# Nanobody variants against a Moraxellaceae phage tail assembly protein

The binder covers a mostly helical surface of a phage tail assembly protein from Moraxellaceae, where hydrophobic side chains lie among charged and polar ones next to a short stretch of loop. Every structure and outcome here is a computed prediction, and none was measured in a laboratory.

Target sequence: MSNQNQNTANPTHLVAEQLNTHTMIVLKFPIKNGLGETVSELKMRRAKVGDLRTVGQMKNEMEQELALFACLTGLVPEDLDLLDTADYKQIQDTFRKFSE

Starting nanobody (VHH): QLQLVESGGGLVQAGGSLRLSCTASGRTGVMGWFRQGPGKEREFVALIIISYEYTYYADSVKGRFTISRDNAKNTLYLQMNSLKSEDTAVYYCAADREIFSDPFKYAYWGKGTRVTVSS

Modelled complex:
């Protein structure tokens, strides 16, 4: 029975599963996060109703957007402030493409 | 004060299709559809964040329902295909001026339009 166990360790399978749940964004201008780590790419997921409930409690639309995108990319809002505007636009465009 | 007026409800056979409309009297940042079936609590159906054209659907309607908007007419649509008896409900249009508002706290609601799906 050779087919079942080889599938679980296949690197291509793991990459495909990440692509099905997240979209990769390659930064044009890498940043250093609050831990001093260089960040050159982001993995961004779709927003769910619960995410909107959480950020919708904030009173400022700009802060809501930063908090939402931080949540979807796994960053903190302060790290998003370090992004080049071209890279922030990539996040906005990715969010737009999640429309289905 | 922003007003939302739904239309397009009616009686339809299972497997059929129906298109709901909702016209807003002013600017909206986000719009959505909710429904309340007999003896049930109101539940989320779909939303659109207008500036991003971002759409999100409840799992129960994915692949069958499509939310869309005509910017020129300030009108929200819900195209409902492959209808099932469990889709029977009063459908409500709802909206808020802020694009990332909590969907369960939208400030503006229509009076609803009834959809009945017969088997």

Numbering is sequential along each chain and follows no antibody scheme. On the target, the site comprises loop residues Arg46 and Ala47, helical residues from Val49 to Phe69, and a helix near the C-terminus bearing Gln92, Phe95, Arg96, Phe98 and Ser99. Each mutant is compared with the reference, the best design up to that point, which at first is the starting nanobody.

1. I99V with F100N, both in the binder's CDR3, ranks far worse. In the reference, Ile99 rests against target Glu61, and Phe100 sits among target Gln64, Glu65, Leu68 and Phe95. The mutant cannot be placed reliably on the target, so its contacts are unknown. Lost hydrophobic bulk is a plausible cause, and neither mutation is kept.

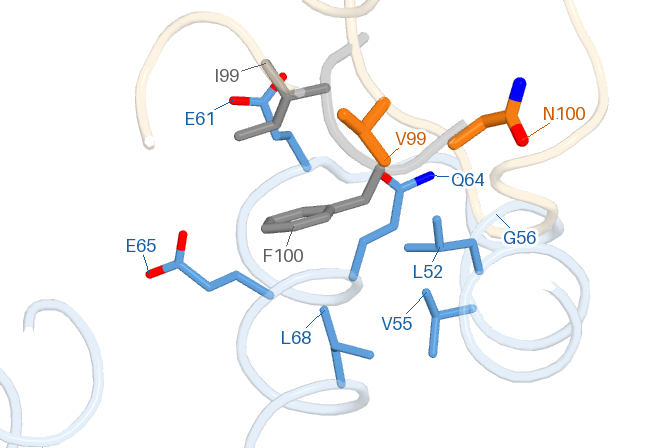
I99V and F100N laid onto the reference pose near target Glu61, Gln64, Glu65 and Leu68, with old side chains gray, new ones orange and target residues blue. Only one of the repeated predictions is pictured each time, with dashes for its possible hydrogen bonds; a bond that most other predictions lack is treated as absent in the text.

2. Y54F, in CDR2, is predicted to be tolerated, ranking about level with the reference. Removing the hydroxyl removes a hydrogen bond to the backbone of target Ala47, but the ring lies against that residue and still meets target Phe95 and Phe98. This suggests that the ring matters more than the bond. The reference keeps Tyr54.

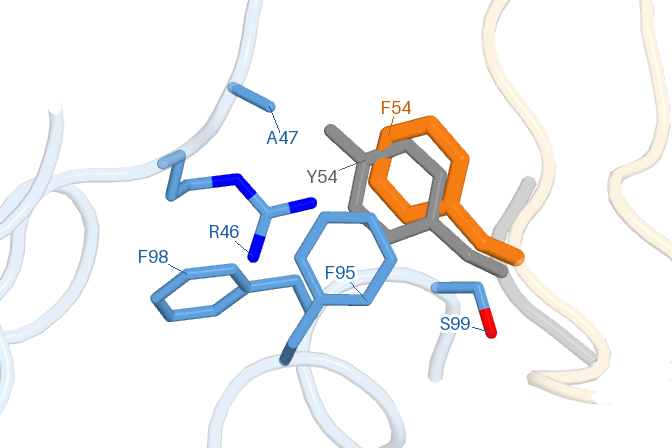
Y54F beside target Ala47, Phe95 and Phe98.

3. S51K with S101A comes out ahead in the prediction and becomes the reference. Binder Ser51 only grazes target Arg96, while the longer lysine also approaches Glu65 and Gln92, where its charge may complement the glutamate. Binder position 101 stays at the fringe of target Leu52 and Gly56, and binder Thr55 loses a hydrogen bond to target Ser99. This comparison cannot divide the credit between the mutations.

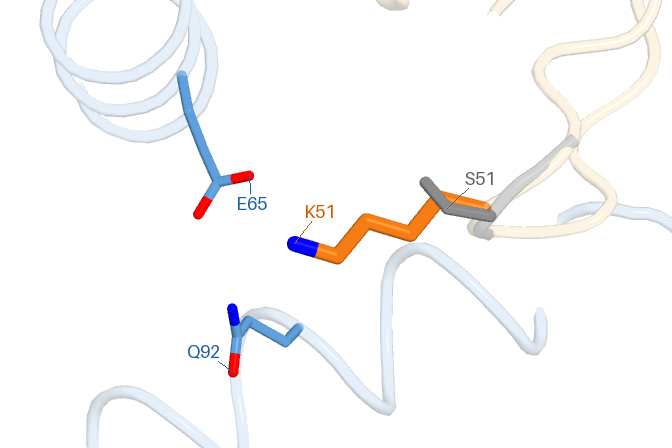
S51K near target Glu65 and Gln92.

4. Y56T is predicted to strengthen binding and is carried forward. The tyrosine lies against target Lys48 and Val49, whereas threonine only skims target Arg46 and Ala47. Binder Pro103 now reaches Val49, so removing the large ring may let CDR3 settle more comfortably there.

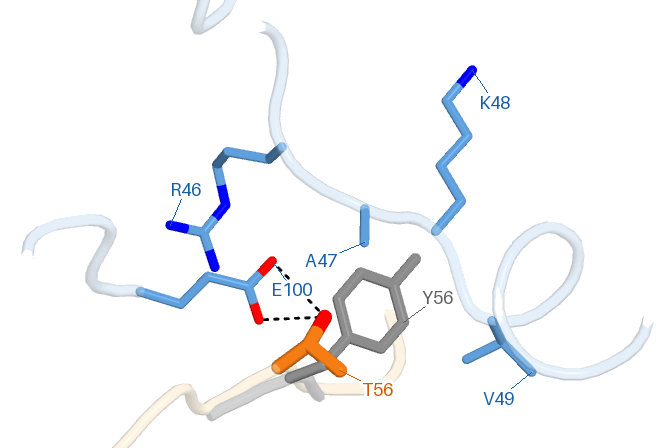
Y56T beside target Arg46, Ala47, Lys48 and Val49.

5. I99H with F104Y leaves the ranking essentially unchanged, and the reference stands. His99 forms hydrogen bonds to target Glu61 in place of isoleucine's packing, and binder Glu98 also comes against that residue. Tyr104 keeps phenylalanine's contact with target Arg53 but loses Val49. The mutations may each be neutral, or they may offset one another.

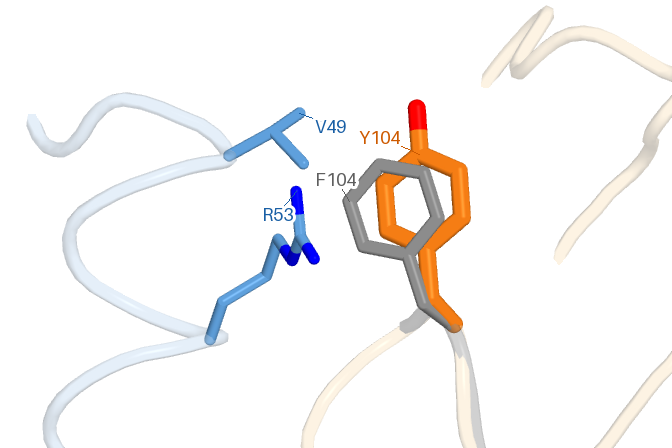
F104Y next to target Val49 and Arg53.

6. Y54M with F100I is predicted to be severely damaging. Met54 retains target Phe95 and gains a backbone hydrogen bond to Ser99, but gives up tyrosine's contacts with Arg46, Ala47 and Phe98. Ile100 still meets target Gln64, Glu65 and Leu68 but falls short of Phe95. Aliphatic side chains seem to cover this surface less well than rings, though the share of each mutation is unknown.

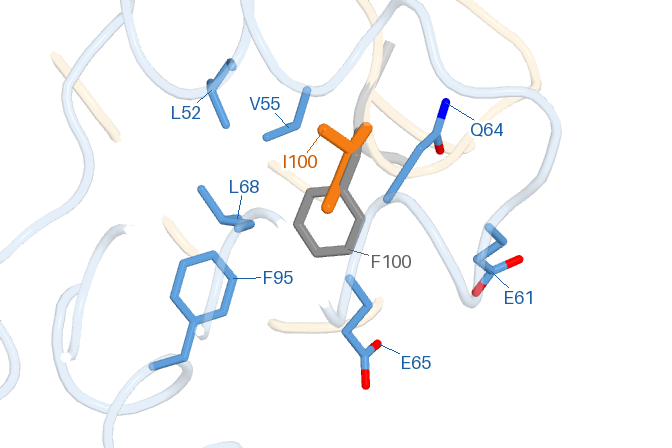
F100I among target Gln64, Glu65, Leu68 and Phe95.

7. D102E ranks worse. The longer acid stays against target Arg53 and forms a salt bridge with it, while binder Lys51 pairs with target Glu61. However, binder Phe104 leaves target Val49 and Arg53, and binder Glu98 loses its hydrogen bond to target Gln64. The new charge pairs apparently do not repay the disturbance to CDR3.

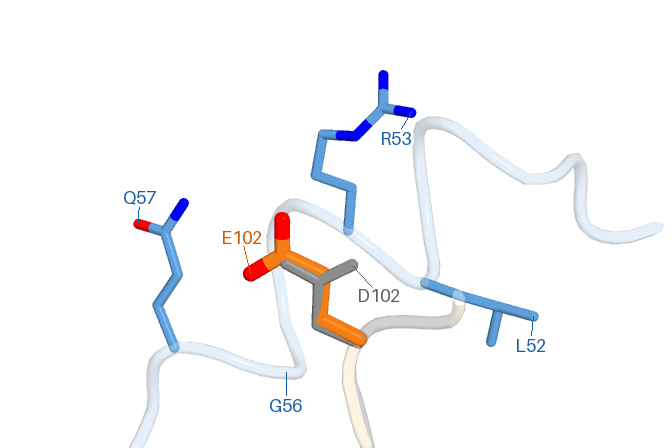
D102E near target Leu52, Arg53 and Gln57.

8. A101D falls far behind in the prediction. Like alanine, the aspartate makes only glancing contact with target Leu52 and Gly56, and it also nears Gln64. Binder Asp102 gains a salt bridge to target Arg53, but binder Pro103 and Phe104 lose target Val49, and binder Glu98 loses its bond to Gln64. A carboxylate this close to the helix may be poorly solvated and displace the loop.

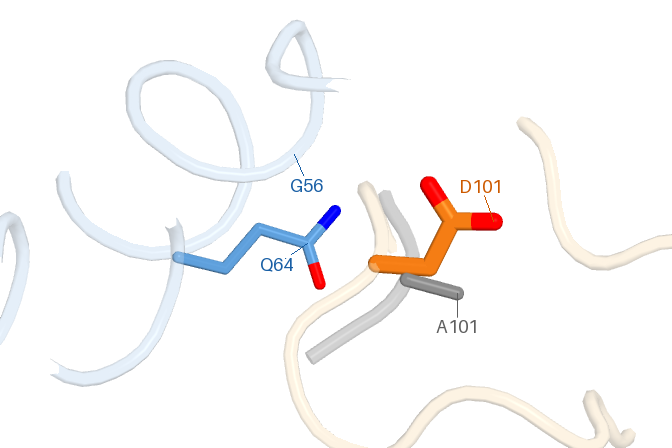
A101D near target Gly56 and Gln64.

9. F100N, now on its own, is predicted to weaken binding. Phenylalanine spans target Gln64, Glu65, Leu68 and Phe95, while the small, polar asparagine reaches only Gln64. Binder Phe104 also loses target Val49. The ring's hydrophobic packing is the likely missing ingredient, and the larger drop in the first mutant hints that I99V adds harm, although the references differ.

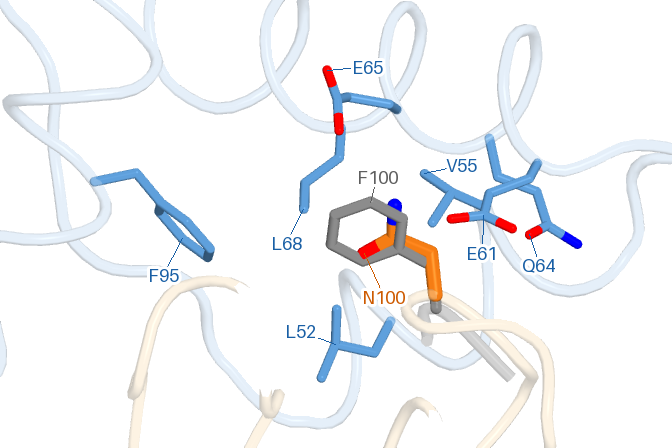
F100N among target Gln64, Glu65, Leu68 and Phe95.

10. Y54E ranks far worse. Tyrosine touches target Arg46, Ala47, Phe95 and Phe98, but glutamate finds no lasting partner and the binder shifts position. Binder Tyr52 loses target Arg96, binder Glu98 loses its bond to target Gln64, and binder Phe100 loses target Phe95. A charged group probably cannot shed its water beside the target's phenylalanines without a heavy cost.

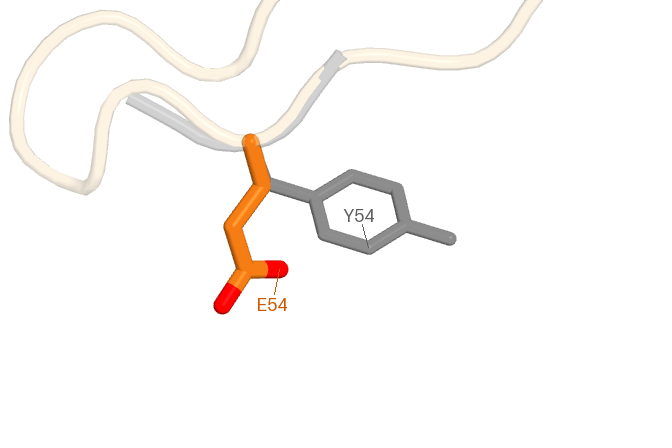
Y54E, with the reference binder laid onto the mutant's pose.

11. T56Y with F104G comes out behind in the prediction. The restored Tyr56 again lies on target Lys48 and Val49, while Gly104 has no side chain to replace phenylalanine against target Val49 and Arg53. Since tyrosine already ranks below threonine at binder position 56, the drop cannot be assigned to the missing ring alone.

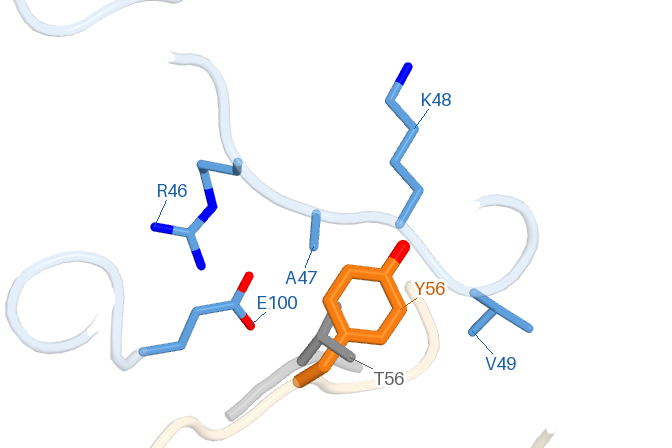
T56Y beside target Arg46, Ala47, Lys48 and Val49.

12. Y52L is predicted to be damaging. Binder Tyr52 hydrogen-bonds to target Glu65 and Gln92 and lies along Phe95 and Arg96, whereas leucine keeps only Phe95. Binder Tyr54 and Thr55 also trade their hydrogen bonds to the target loop for contacts with target Ser99. Leucine seems to lack both the reach and the polar tip that this site favors.

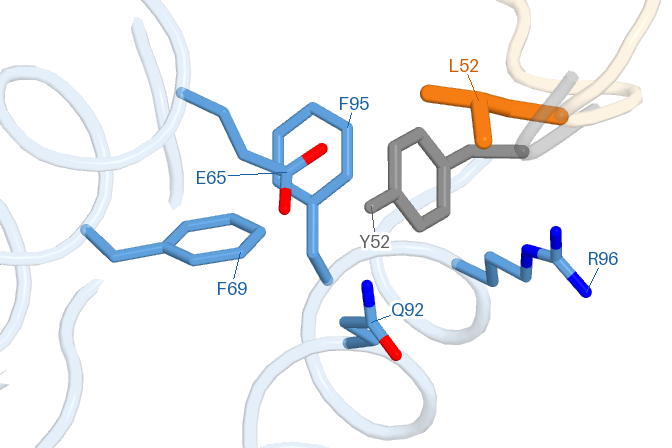
Y52L among target Glu65, Gln92, Phe95 and Arg96.

13. E53G is predicted to be advantageous and joins S51K, Y56T and S101A in the reference. The glutamate has no persistent target contact, and glycine merely brushes target Ser99, so the contacts do not explain the gain. Added backbone freedom in CDR2 or removal of an unpaired charge might contribute.

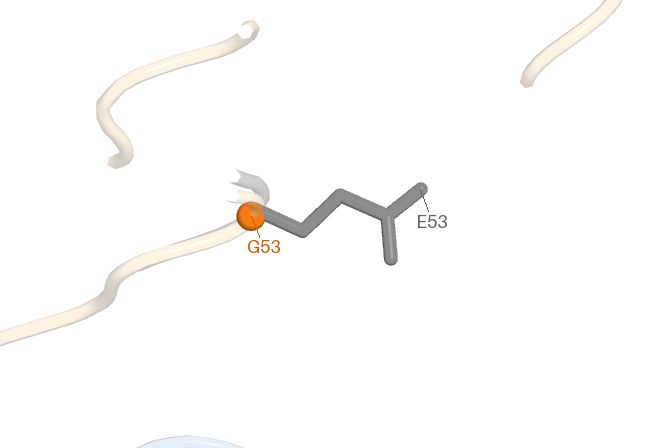
E53G, with no target residue close enough to be drawn.

14. K51S ranks worse. In the current reference, binder Lys51 forms a salt bridge with target Glu65, while serine only grazes target Arg96. The neighboring binder Tyr52 also loses its packing against target Glu65 and Phe69. With Ala101 still in place, this reversal isolates a benefit from the lysine, probably through charge pairing and support of Tyr52.

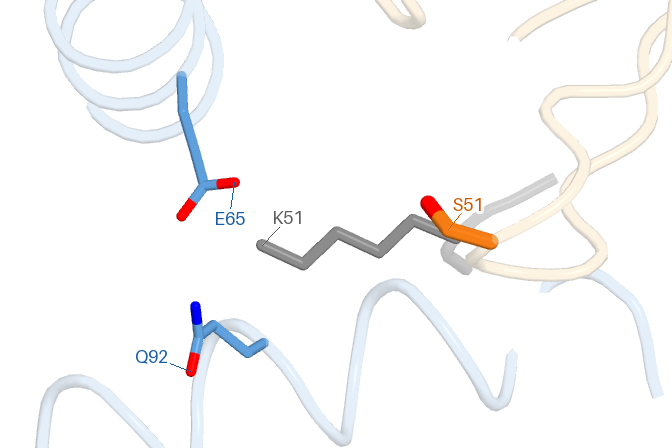
K51S near target Glu65 and Gln92.

15. P103E is predicted to weaken binding greatly. The glutamate forms a salt bridge with target Arg53 but gives up proline's fit against Val49 and Leu52. Binder Phe100 loses target Phe95, and binder Phe104 loses target Val49. Proline likely supplies both a nonpolar surface and a backbone constraint that positions the nearby rings.

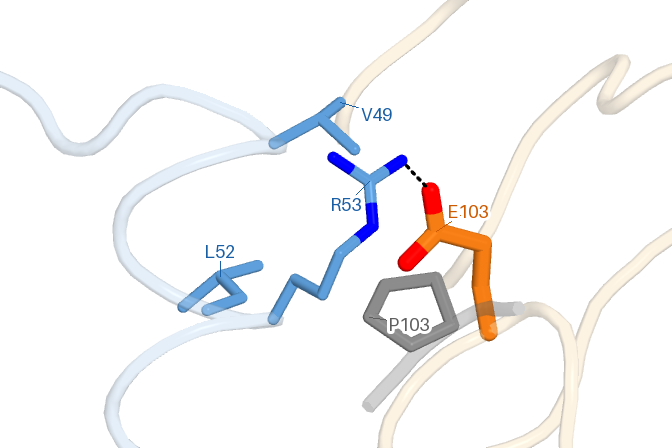
P103E beside target Val49, Leu52 and Arg53.

16. Y54R comes out far behind in the prediction. Arginine still lies against target Phe95 and Phe98, but it loses Ala47 and brings a positive charge close to target Arg46. Repulsion may contribute, yet glutamate also fares badly here while phenylalanine is tolerated. The broader inference is that the site prefers an uncharged aromatic ring.

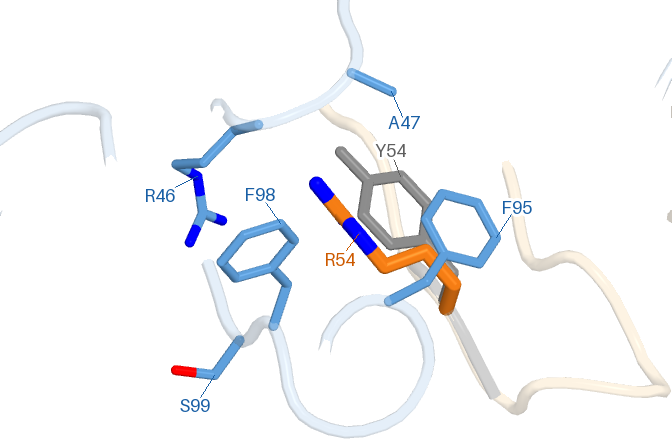
Y54R beside target Arg46, Ala47, Phe95 and Phe98.

17. G53S with K105F ranks worse. Ser53 makes a backbone hydrogen bond to target Ser99, which glycine only brushes, and Phe105 loses lysine's faint contact with target Gln57. Binder Pro103 gains target Arg53, but binder Glu98, Phe100 and Phe104 lose contacts with target Gln64, Phe95 and Val49, respectively. Either mutation could be responsible for unsettling CDR3.

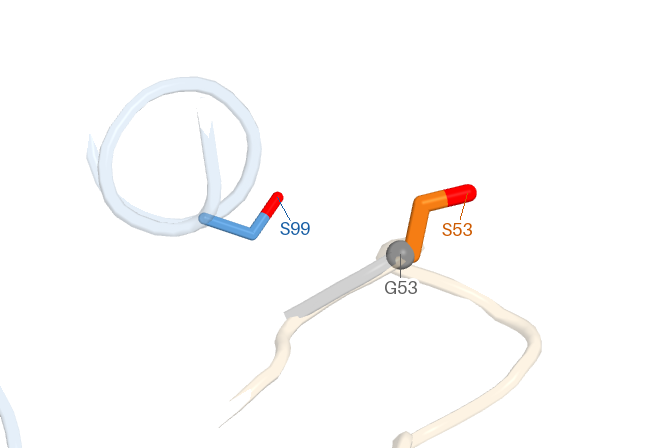
G53S near target Ser99.

18. Y52W is predicted to weaken binding. Tryptophan keeps the packing against target Phe69, Gln92, Phe95 and Arg96, but not tyrosine's hydrogen bonds to Glu65 and Gln92. Binder Lys51 also loses its salt bridge, and binder Ile49 parts from target Phe95. Together with Y52L, this suggests that hydrophobic bulk cannot replace a ring with a well-placed hydroxyl.

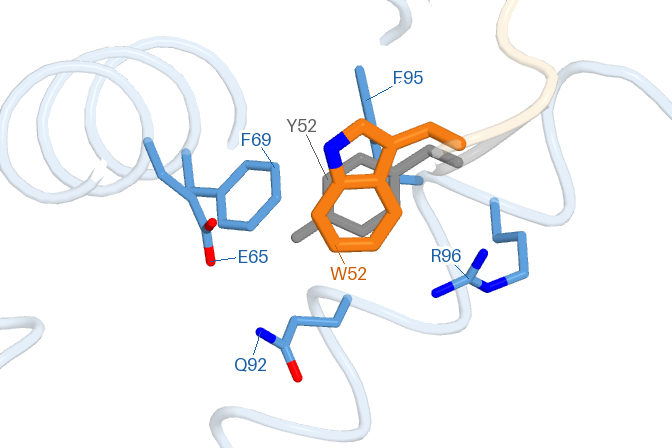
Y52W among target Glu65, Phe69, Gln92, Phe95 and Arg96.

The best design overall carries S51K, E53G, Y56T and S101A. It ranks far better than the starting nanobody, and its interface is predicted with confidence.

Final sequence: QLQLVESGGGLVQAGGSLRLSCTASGRTGVMGWFRQGPGKEREFVALIIIKYGYTTYADSVKGRFTISRDNAKNTLYLQMNSLKSEDTAVYYCAADREIFADPFKYAYWGKGTRVTVSS

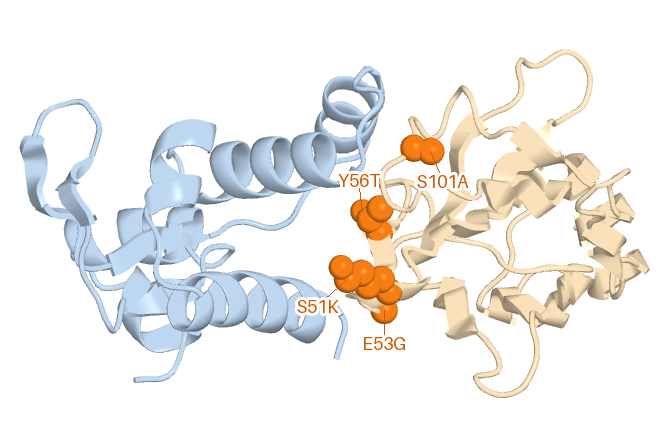
The whole final complex, with the target pale blue, the binder pale orange and the side chains that differ from the start as orange spheres.

The predictions favor a binder that gathers aromatic rings around target Phe95. Binder position 52 does best with tyrosine, which also hydrogen-bonds to target Glu65 and Gln92. Position 54 accepts tyrosine or phenylalanine against target Phe95 and Phe98, and position 100 favors phenylalanine reaching across to target Leu68. Binder Pro103 covers target Val49 and Leu52, with Phe104 alongside, although no mutant isolates that ring's contribution.

Around this core, the predictions favor lysine at binder position 51 facing target Glu65, glycine at 53, threonine over tyrosine at 56, a small neutral residue at 101, and aspartate over glutamate at 102. They disfavor either charge at binder position 54, acids at 101 and 103, and new salt bridges that come at the expense of hydrophobic packing.